Engineer: A serine sits where a loop turns into a helix in the middle of this site. The target is an anti-sigma factor antagonist from Pseudomonadota.

Target sequence: MTHAEVNLDRGYAVVALQGEIDLYSSPQARELILGCLEEGRPTLVDLSAVSYIDSSGVASLVEGLQKARAGGLAFALVGVSEAAMKVLQLARLDTVFDVYSGIDACPAV

Starting binder: SPAGQYARIRVTNDKDKKEITLNAFGIDKGEIQKSDIPLLREFLEELLTDKALKKEYQKELKKGGYSAIDPEAMDRIIDIAALQMQNFLKNLN

Backbone model:
């Protein structure tokens, strides 16, 4: 089962995802990401515990990025697992997102 | 449950009506039996035609209430779906 949480850290809303992000679990991930952005929060998505992500999960990340840009909010991926990075690289989306090794590497907000 | 890509189909056998939900986002593998595999393979092979997958993917995004996604990003997401479905087909026995 996918586990998704939101924590506040250093001015960011941090949406931590874990496990498989797929058709069943991506709606929760999407809801949390969009909710943080609707509250006007700069948002990080922590993918360090993600073992698999499919196109539905990636679509949720892209929708988040587009919403953040429209609202003038920072949006980045942190700790992207090897499995998730492979999927992003397949579609050359690894260069579209800001990607950091962890929150310590992120710009101050 | 197994992760995957979907094509939305309805699979019916001779004795019992059953439905398997597949869509362009992913595949619900929890209900798939070996007897369903030939029909599922046929649907996925047809879905993977150039025009079919894009059309069905965009339909599923609209149904899911997704915001309009930039066309270039959309094509990249659909490439992920296609490659993951092809990988699923390779392992489908």
């Amino acid at each position: 089962m996918t586990h998704a949480e939101v924590n506040l850290d250093r001015g960011y809303a941090v949406v931590a995802l874990q496990g498989e992000i797929d058709l069943y679990s991506s709606p929760q991930a999407r809801e949390l990401i969009l909710g943080c952005l609707e509250e006007g929060r700069p948002t990080l998505v922590d993918l360090s515990a993600v073992s698999y992500i499919d196109s539905s999960g990636v679509a949720s990340l892209v929708e988040g990025l587009q919403k953040a840009r429209a609202g003038g909010l920072a949006f980045a991926l942190v700790g992207v697992s090897e499995a998730a990075m492979k999927v992003l690289q397949l579609a050359r989306l690894d260069t579209v997102f800001d990607v950091y090794s962890g929150i310590d590497a992120c710009p101050a907000v | 449950s197994p992760a995957g890509q979907y094509a939305r189909i309805r699979v019916t056998n001779d004795k019992d009506k059953k439905e398997i939900t597949l869509n362009a986002f992913g595949i619900d593998k929890g209900e798939i039996q070996k007897s369903d595999i030939p029909l599922l393979r046929e649907f996925l092979e047809e879905l993977l035609t150039d025009k079919a997958l894009k059309k069905e993917y965009q339909k599923e995004l609209k149904k899911g209430g997704y915001s309009a996604i930039d066309p270039e990003a959309m094509d990249r997401i659909i490439d992920i779906a296609a490659l993951q479905m092809q990988n699923f087909l390779k392992n489908l026995n």

How do the two meet?

Analyst: That serine is target S55, contacted by binder F25, Y57, I77, I80 and Q84. The site extends to target L23 on one side and to V62, A91 and L93 on the other. All structures and outcomes here come from computational prediction, and none is measured.

Engineer: Each step mutates the reference, the best binder so far. What do S35A, E46K and A73M do?

Analyst: They are predicted to boost binding, and become the reference. On the binder's third helix, A73 only grazes target V62, whereas M73 reaches both V62 and V96. Filling that hydrophobic space is the likely benefit, since positions 35 and 46 make no lasting contact, though the mutations aren't separated. Binder Y57 lets go of S55.

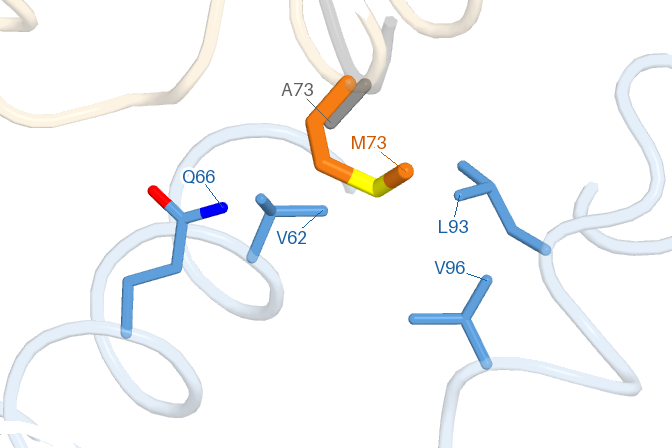
A73M beside target V62, Q66, L93 and V96, with the old side chain gray, the new one orange and the target blue. In every panel, a dashed line is a polar contact in that particular model; the discussion ignores those that don't recur across predictions.

Engineer: How about I27L, I77V and L83Y?

Analyst: Predicted binding is essentially unchanged, so the reference stays. The shorter V77 keeps target S55 and A59 but loses V62. Y83 rests against target L90 as leucine does, and position 27 remains off the interface.

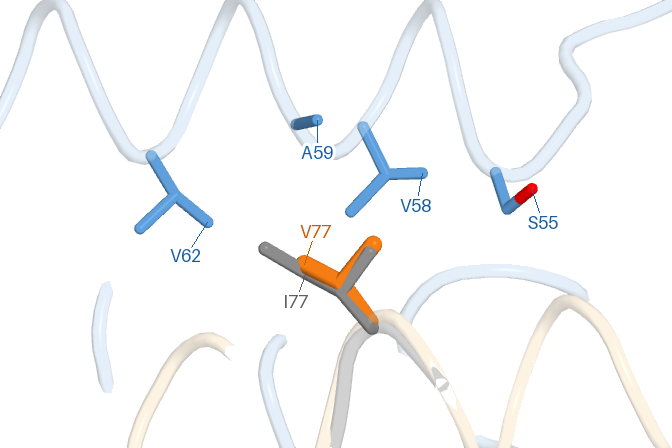
I77V with target S55, V58, A59 and V62.

Engineer: And P2S, Y6N and D28S?

Analyst: The design ranks about level and isn't kept. Binder positions 2 and 6 give up target P27 and L23, respectively, while S28 preserves the hydrogen bond to target Y24. Binder A3 picks up target R30, which may compensate.

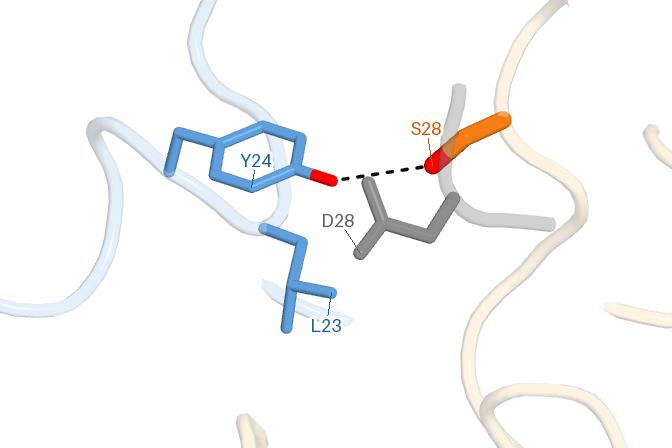
D28S with target L23 and Y24.

Engineer: What happens with F25Q and D28E?

Analyst: Predicted binding is weaker. In a binder loop, F25 covers target S55, S56 and A59, and its backbone hydrogen-bonds to S55. Polar Q25 loses all that and only brushes target D22 and Y24, while E28 loses L23 and Y24. The patch may need nonpolar cover.

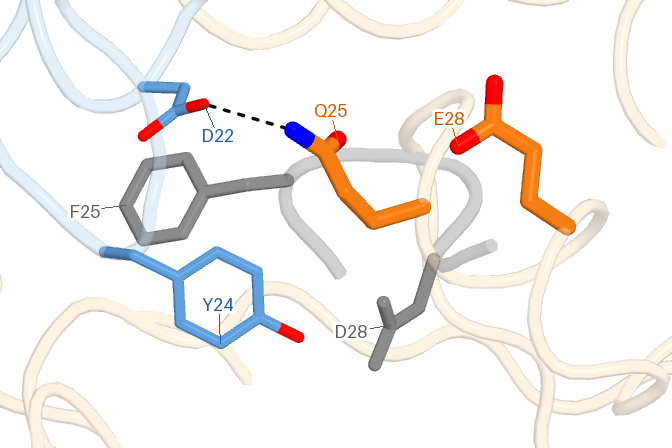
F25Q and D28E near target D22 and Y24, with the old binder overlaid on the new pose.

Engineer: Suppose we take F25Y, I69V and R76N.

Analyst: That combination ranks far lower. Y25 retains the backbone bond but not the packing. Binder I69 spans target A59, V62 and E63, whereas V69 reaches only V62. N76 trades bonds to the backbone of target A91 and R92 for one to R92. Thinner packing at two sites plausibly outweighs a new salt bridge from binder D79 to R92.

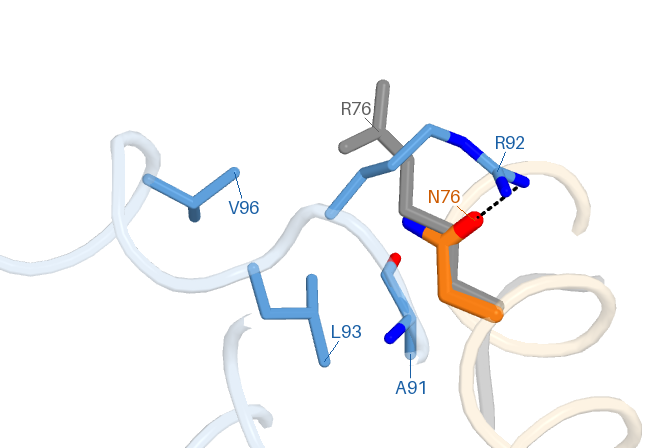
R76N with target A91, R92, L93 and V96.

Engineer: What about D28E, M73F and R76D?

Analyst: Predicted binding holds roughly steady, and the reference stands. F73 adds target Q66 and L93 to its contacts, and E28 still bonds to Y24. D76 drops arginine's backbone bonds but stays against A91 and L93, and no longer puts a positive charge near target R92. Gains and losses may cancel.

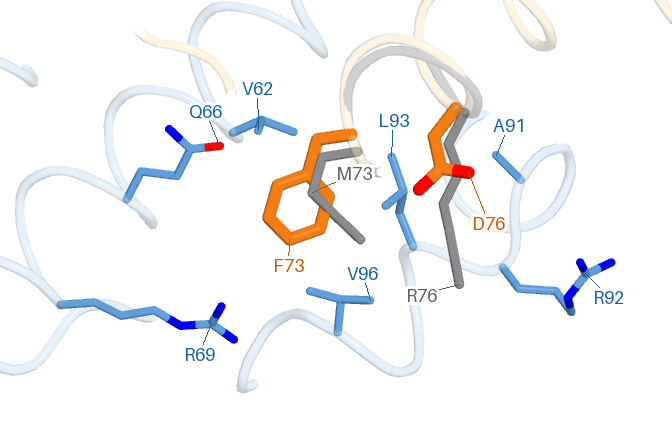
M73F and R76D with target V62, Q66, A91, R92, L93 and V96.

Engineer: Where do D28N, Y66K and A81G lead?

Analyst: They are predicted to destabilize the complex. Binder Y66 lies across target R30, A59 and E63, while K66 makes no stable contact, perhaps because it exchanges a broad ring for a positive charge near R30. N28 also loses the Y24 bond. Position 81 only skims S55 either way.

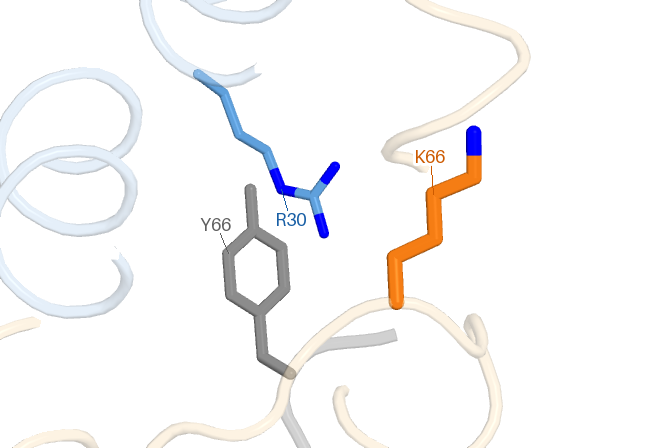
Y66K near target R30, with the old binder overlaid on the new pose.

Engineer: How do P2R, I69R and R76L fare?

Analyst: Predicted binding is much weaker. R69 abandons isoleucine's packing and sits near the like-charged target R30. The binder shifts: R2 loses P27, L76 moves from A91 and L93 to V62, and F25 loses its hold on S55. A charge at the nonpolar position 69 is a plausible cause.

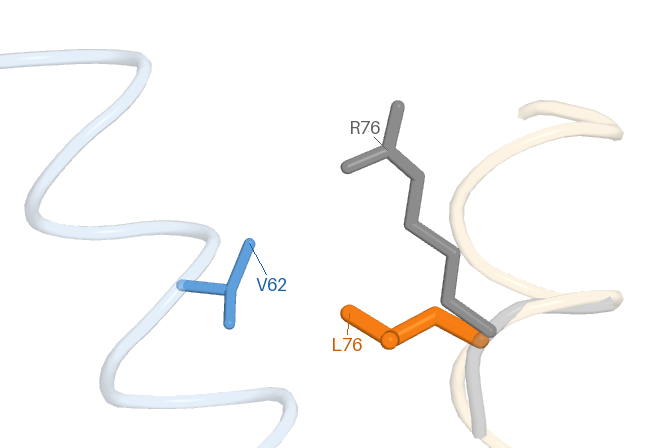
R76L near target V62, with the old binder overlaid on the new pose.

Engineer: And A68M, L83A and Q84G?

Analyst: These are computed to be unfavorable. Binder Q84 hydrogen-bonds to the backbone of target I53 and S55 and leans on D54, none of which G84 does. A83 falls short of L90. M68 gains target K67, apparently too little to offset stripping this part of the third helix.

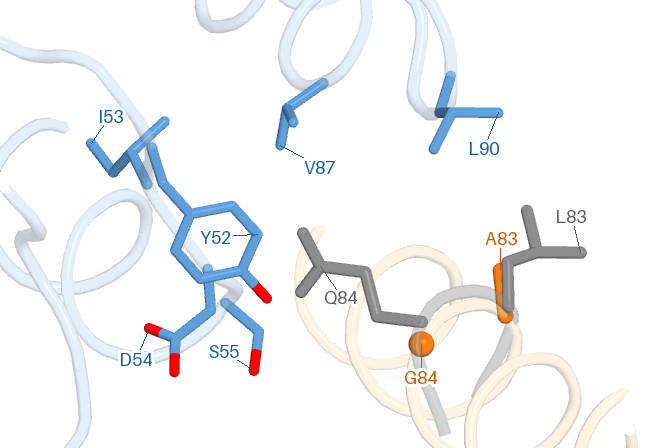
Q84G and L83A with target I53, D54, S55, V87 and L90.

Engineer: What do P2L, I77L and A81L give?

Analyst: A design that ranks lower. L77 exchanges target S55 and V62 for V58, L2 loosens on P27, and the bulkier L81 gains nothing at S55. Binder G65 and Y66 both lose R30, so the altered shapes may unsettle the neighboring loop.

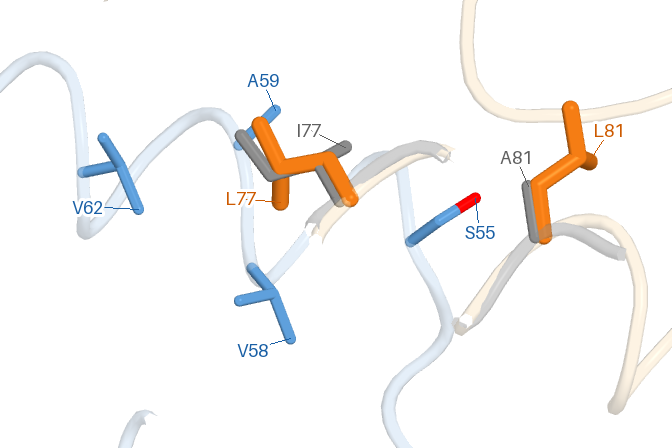
I77L and A81L with target S55, V58, A59 and V62.

Engineer: Take A68N, D70L and Q84N.

Analyst: They are predicted to diminish binding sharply. N84, one carbon shorter than glutamine, misses the backbone bonds to target I53 and S55. L70 keeps its backbone bond to target Q66 but cannot make the side-chain one, while N68 adds a backbone bond there. Lost polar contacts may contribute, but don't clearly explain so large a drop.

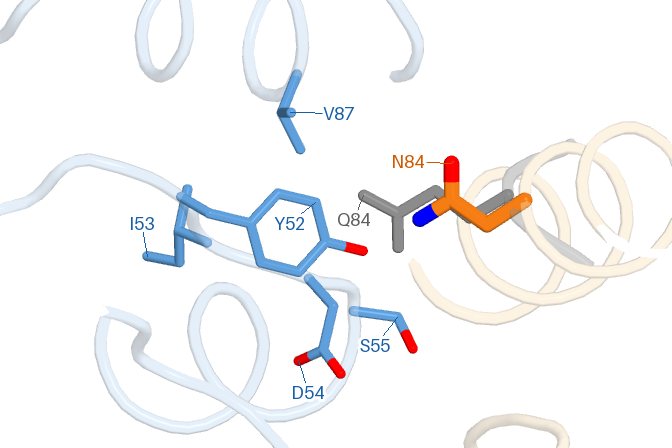
Q84N with target Y52, I53, D54 and S55.

Engineer: How about D70E, R76L and Q84L?

Analyst: The ranking hardly moves, so nothing carries forward. L84 replaces hydrogen bonds with packing on target V87 and L90, and still touches D54. L76 stays against A91 and L93, and E70 keeps the backbone bond to Q66. Nonpolar contact seems able to substitute here, and R76L alone probably doesn't explain the earlier shifted pose.

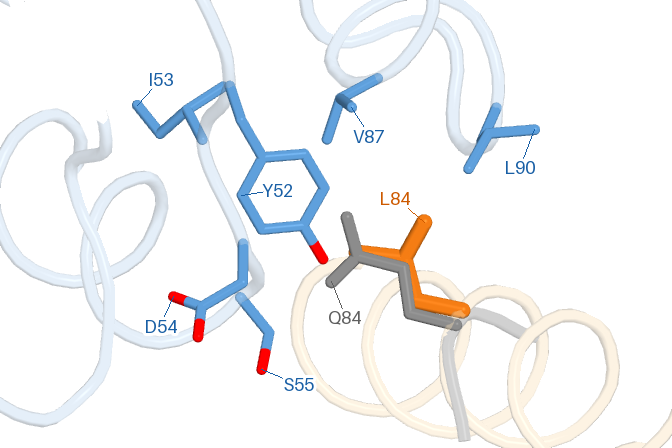
Q84L with target D54, S55, V87 and L90.

Engineer: And D28P, M73I and R76M?

Analyst: Predicted binding weakens. P28 loses target L23 and Y24. The branched I73 holds V62 but no longer reaches V96, although M76 now does, at the cost of arginine's backbone bonds. The binder's contacts with R30 also fade, leaving several possible causes.

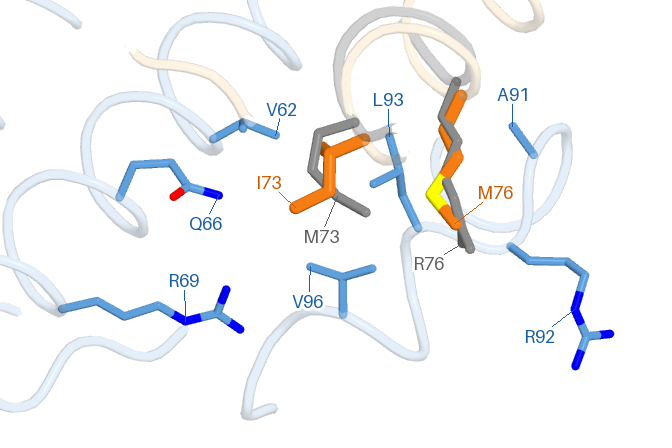
R76M and M73I with target V62, A91, R92, L93 and V96.

Engineer: What do L61I and I77V do?

Analyst: The pair is predicted to stabilize the complex and becomes the reference. Position 61 makes no lasting target contact, and V77 keeps only A59. Elsewhere, binder P2 gains target Y24, A68 gains K67 and M73 gains Q66. The binder may settle differently, but I77V also appears in an earlier neutral step, so it can't take the credit alone.

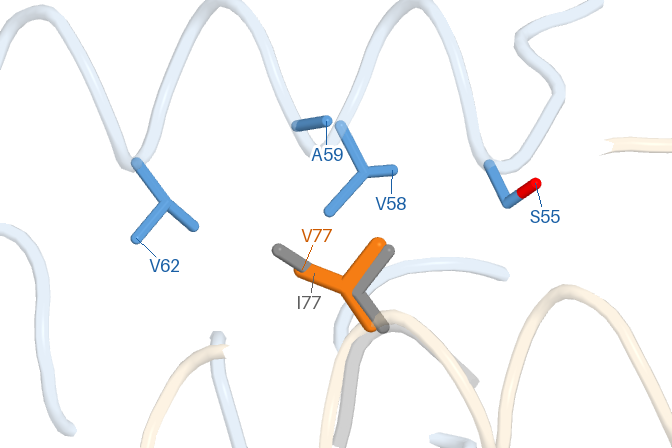
I77V alongside target S55, V58, A59 and V62.

Engineer: What about Y6F, F25L and D28E?

Analyst: This design ranks higher and takes over as the reference. F6 sheds tyrosine's hydrogen bonds but still covers target L23, P27 and S56. L25 loses A59, keeps S55 and S56, and adds a backbone-to-backbone bond with S56. E28 loosens on Y24. A smaller hydrophobic residue at 25 may let the backbones pair, though the step doesn't isolate that.

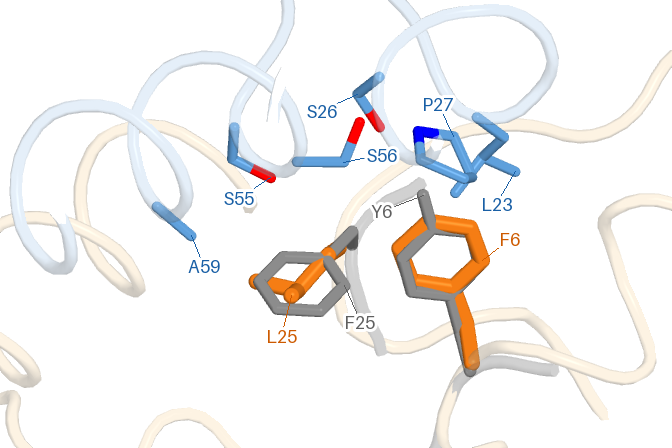
F25L and Y6F with target L23, S26, P27, S55, S56 and A59.

Engineer: And P2L with L25K?

Analyst: Predicted binding is far weaker. K25 leaves target S55 and S56 for a salt bridge with E20 and contact with Y52. L2 loses L23 and Y24, and binder F6 moves off L23 and P27. The new charge pair seems a poor exchange for the original seating.

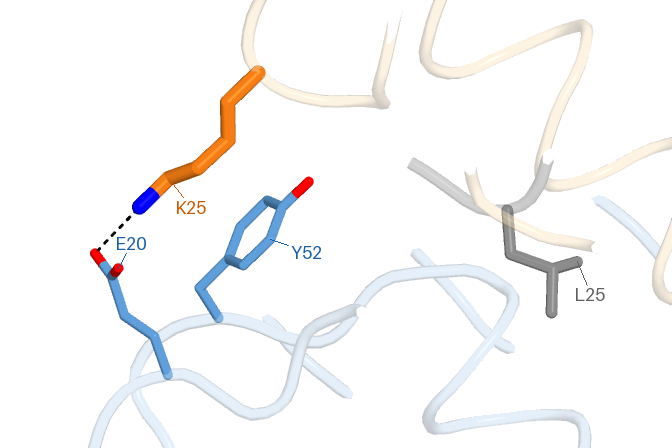
L25K near target E20 and Y52, with the old binder overlaid on the new pose.

Engineer: How do M73F and L83F compare?

Analyst: Together they are computed to be unfavorable. F73 touches the same target residues as methionine, V62, Q66 and V96, and F83 sits more firmly on L90. Yet binder F6 loses L23, P27 and S56. The two rings may disturb the fit farther away.

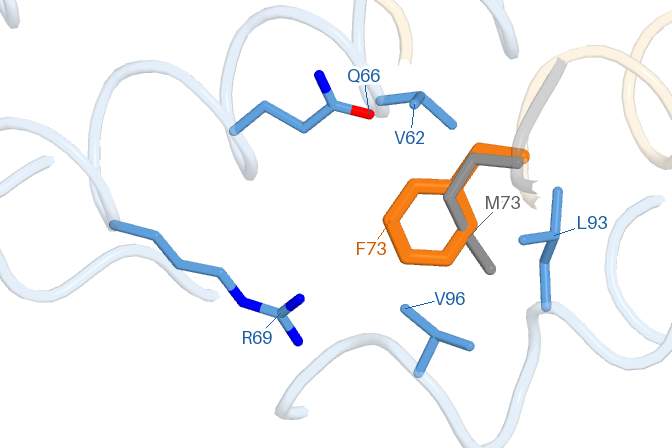
M73F with target V62, Q66, L93 and V96.

Engineer: What about L25Q, M73I and L83A?

Analyst: They are predicted to destabilize the complex greatly. Q25 again forfeits the packing and backbone bonding around target S55. I73 swaps Q66 and V96 for L93, while position 83 remains marginal at L90. Binder Q5 and F6 also lose P27. Glutamine again looks poorly suited to position 25.

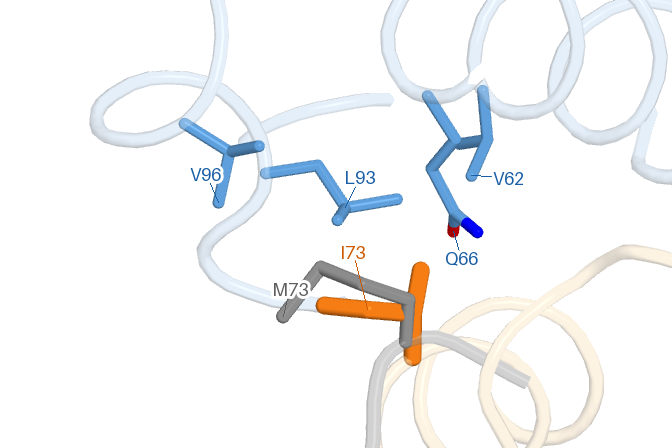
M73I with target V62, Q66, L93 and V96.

Engineer: And N23Y with Q84T?

Analyst: Predicted binding is about the same, so the reference stays. Binder Y23 meets target L23 as asparagine does. T84 loses glutamine's bonds and only grazes Y52, V87 and L90. Binder E28 regains its bond to Y24 and V77 reaches V62, perhaps making up the difference.

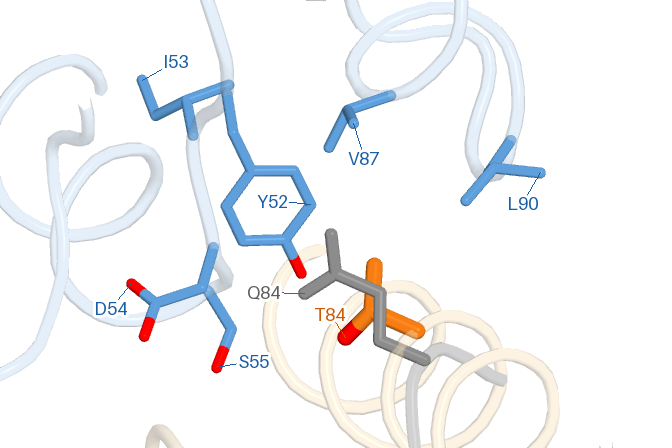
Q84T with target Y52, I53, D54, S55, V87 and L90.

Engineer: Which design comes out best?

Analyst: The one carrying Y6F, F25L, D28E, S35A, E46K, L61I, A73M and I77V. It ranks far higher than the start, with a confidently predicted interface.

Final binder: SPAGQFARIRVTNDKDKKEITLNALGIEKGEIQKADIPLLREFLEKLLTDKALKKEYQKEIKKGGYSAIDPEMMDRVIDIAALQMQNFLKNLN

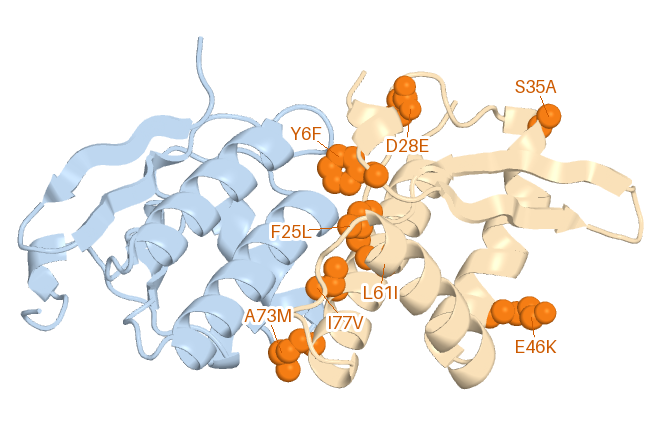
The final complex, with the target pale blue, the binder pale orange and side chains that differ from the start as orange spheres.

Engineer: So what does this target want?

Analyst: The predictions favor nonpolar cover over its helical face, supported by backbone hydrogen bonds, though grouped mutations make each preference an inference. At binder position 25 they favor leucine or phenylalanine against target S55 and S56, with F6 nearby over L23 and P27. They favor Y66 across R30 and E63, I69 on A59 and V62, and a long, flexible M73 reaching V96.

Along the third helix, valine or isoleucine suits position 77. I80 lies on target V58, V87 and A91, but is never varied. Position 76 tolerates arginine, aspartate or leucine in some combinations. Glutamine at 84 bonds to the target backbone, although leucine and threonine also appear in neutral steps.

The predictions argue against glutamine, lysine or tyrosine at 25, lysine at 66, arginine or valine at 69, isoleucine at 73, and glycine or asparagine at 84. They also discourage added bulk or new salt bridges that come at the expense of existing packing.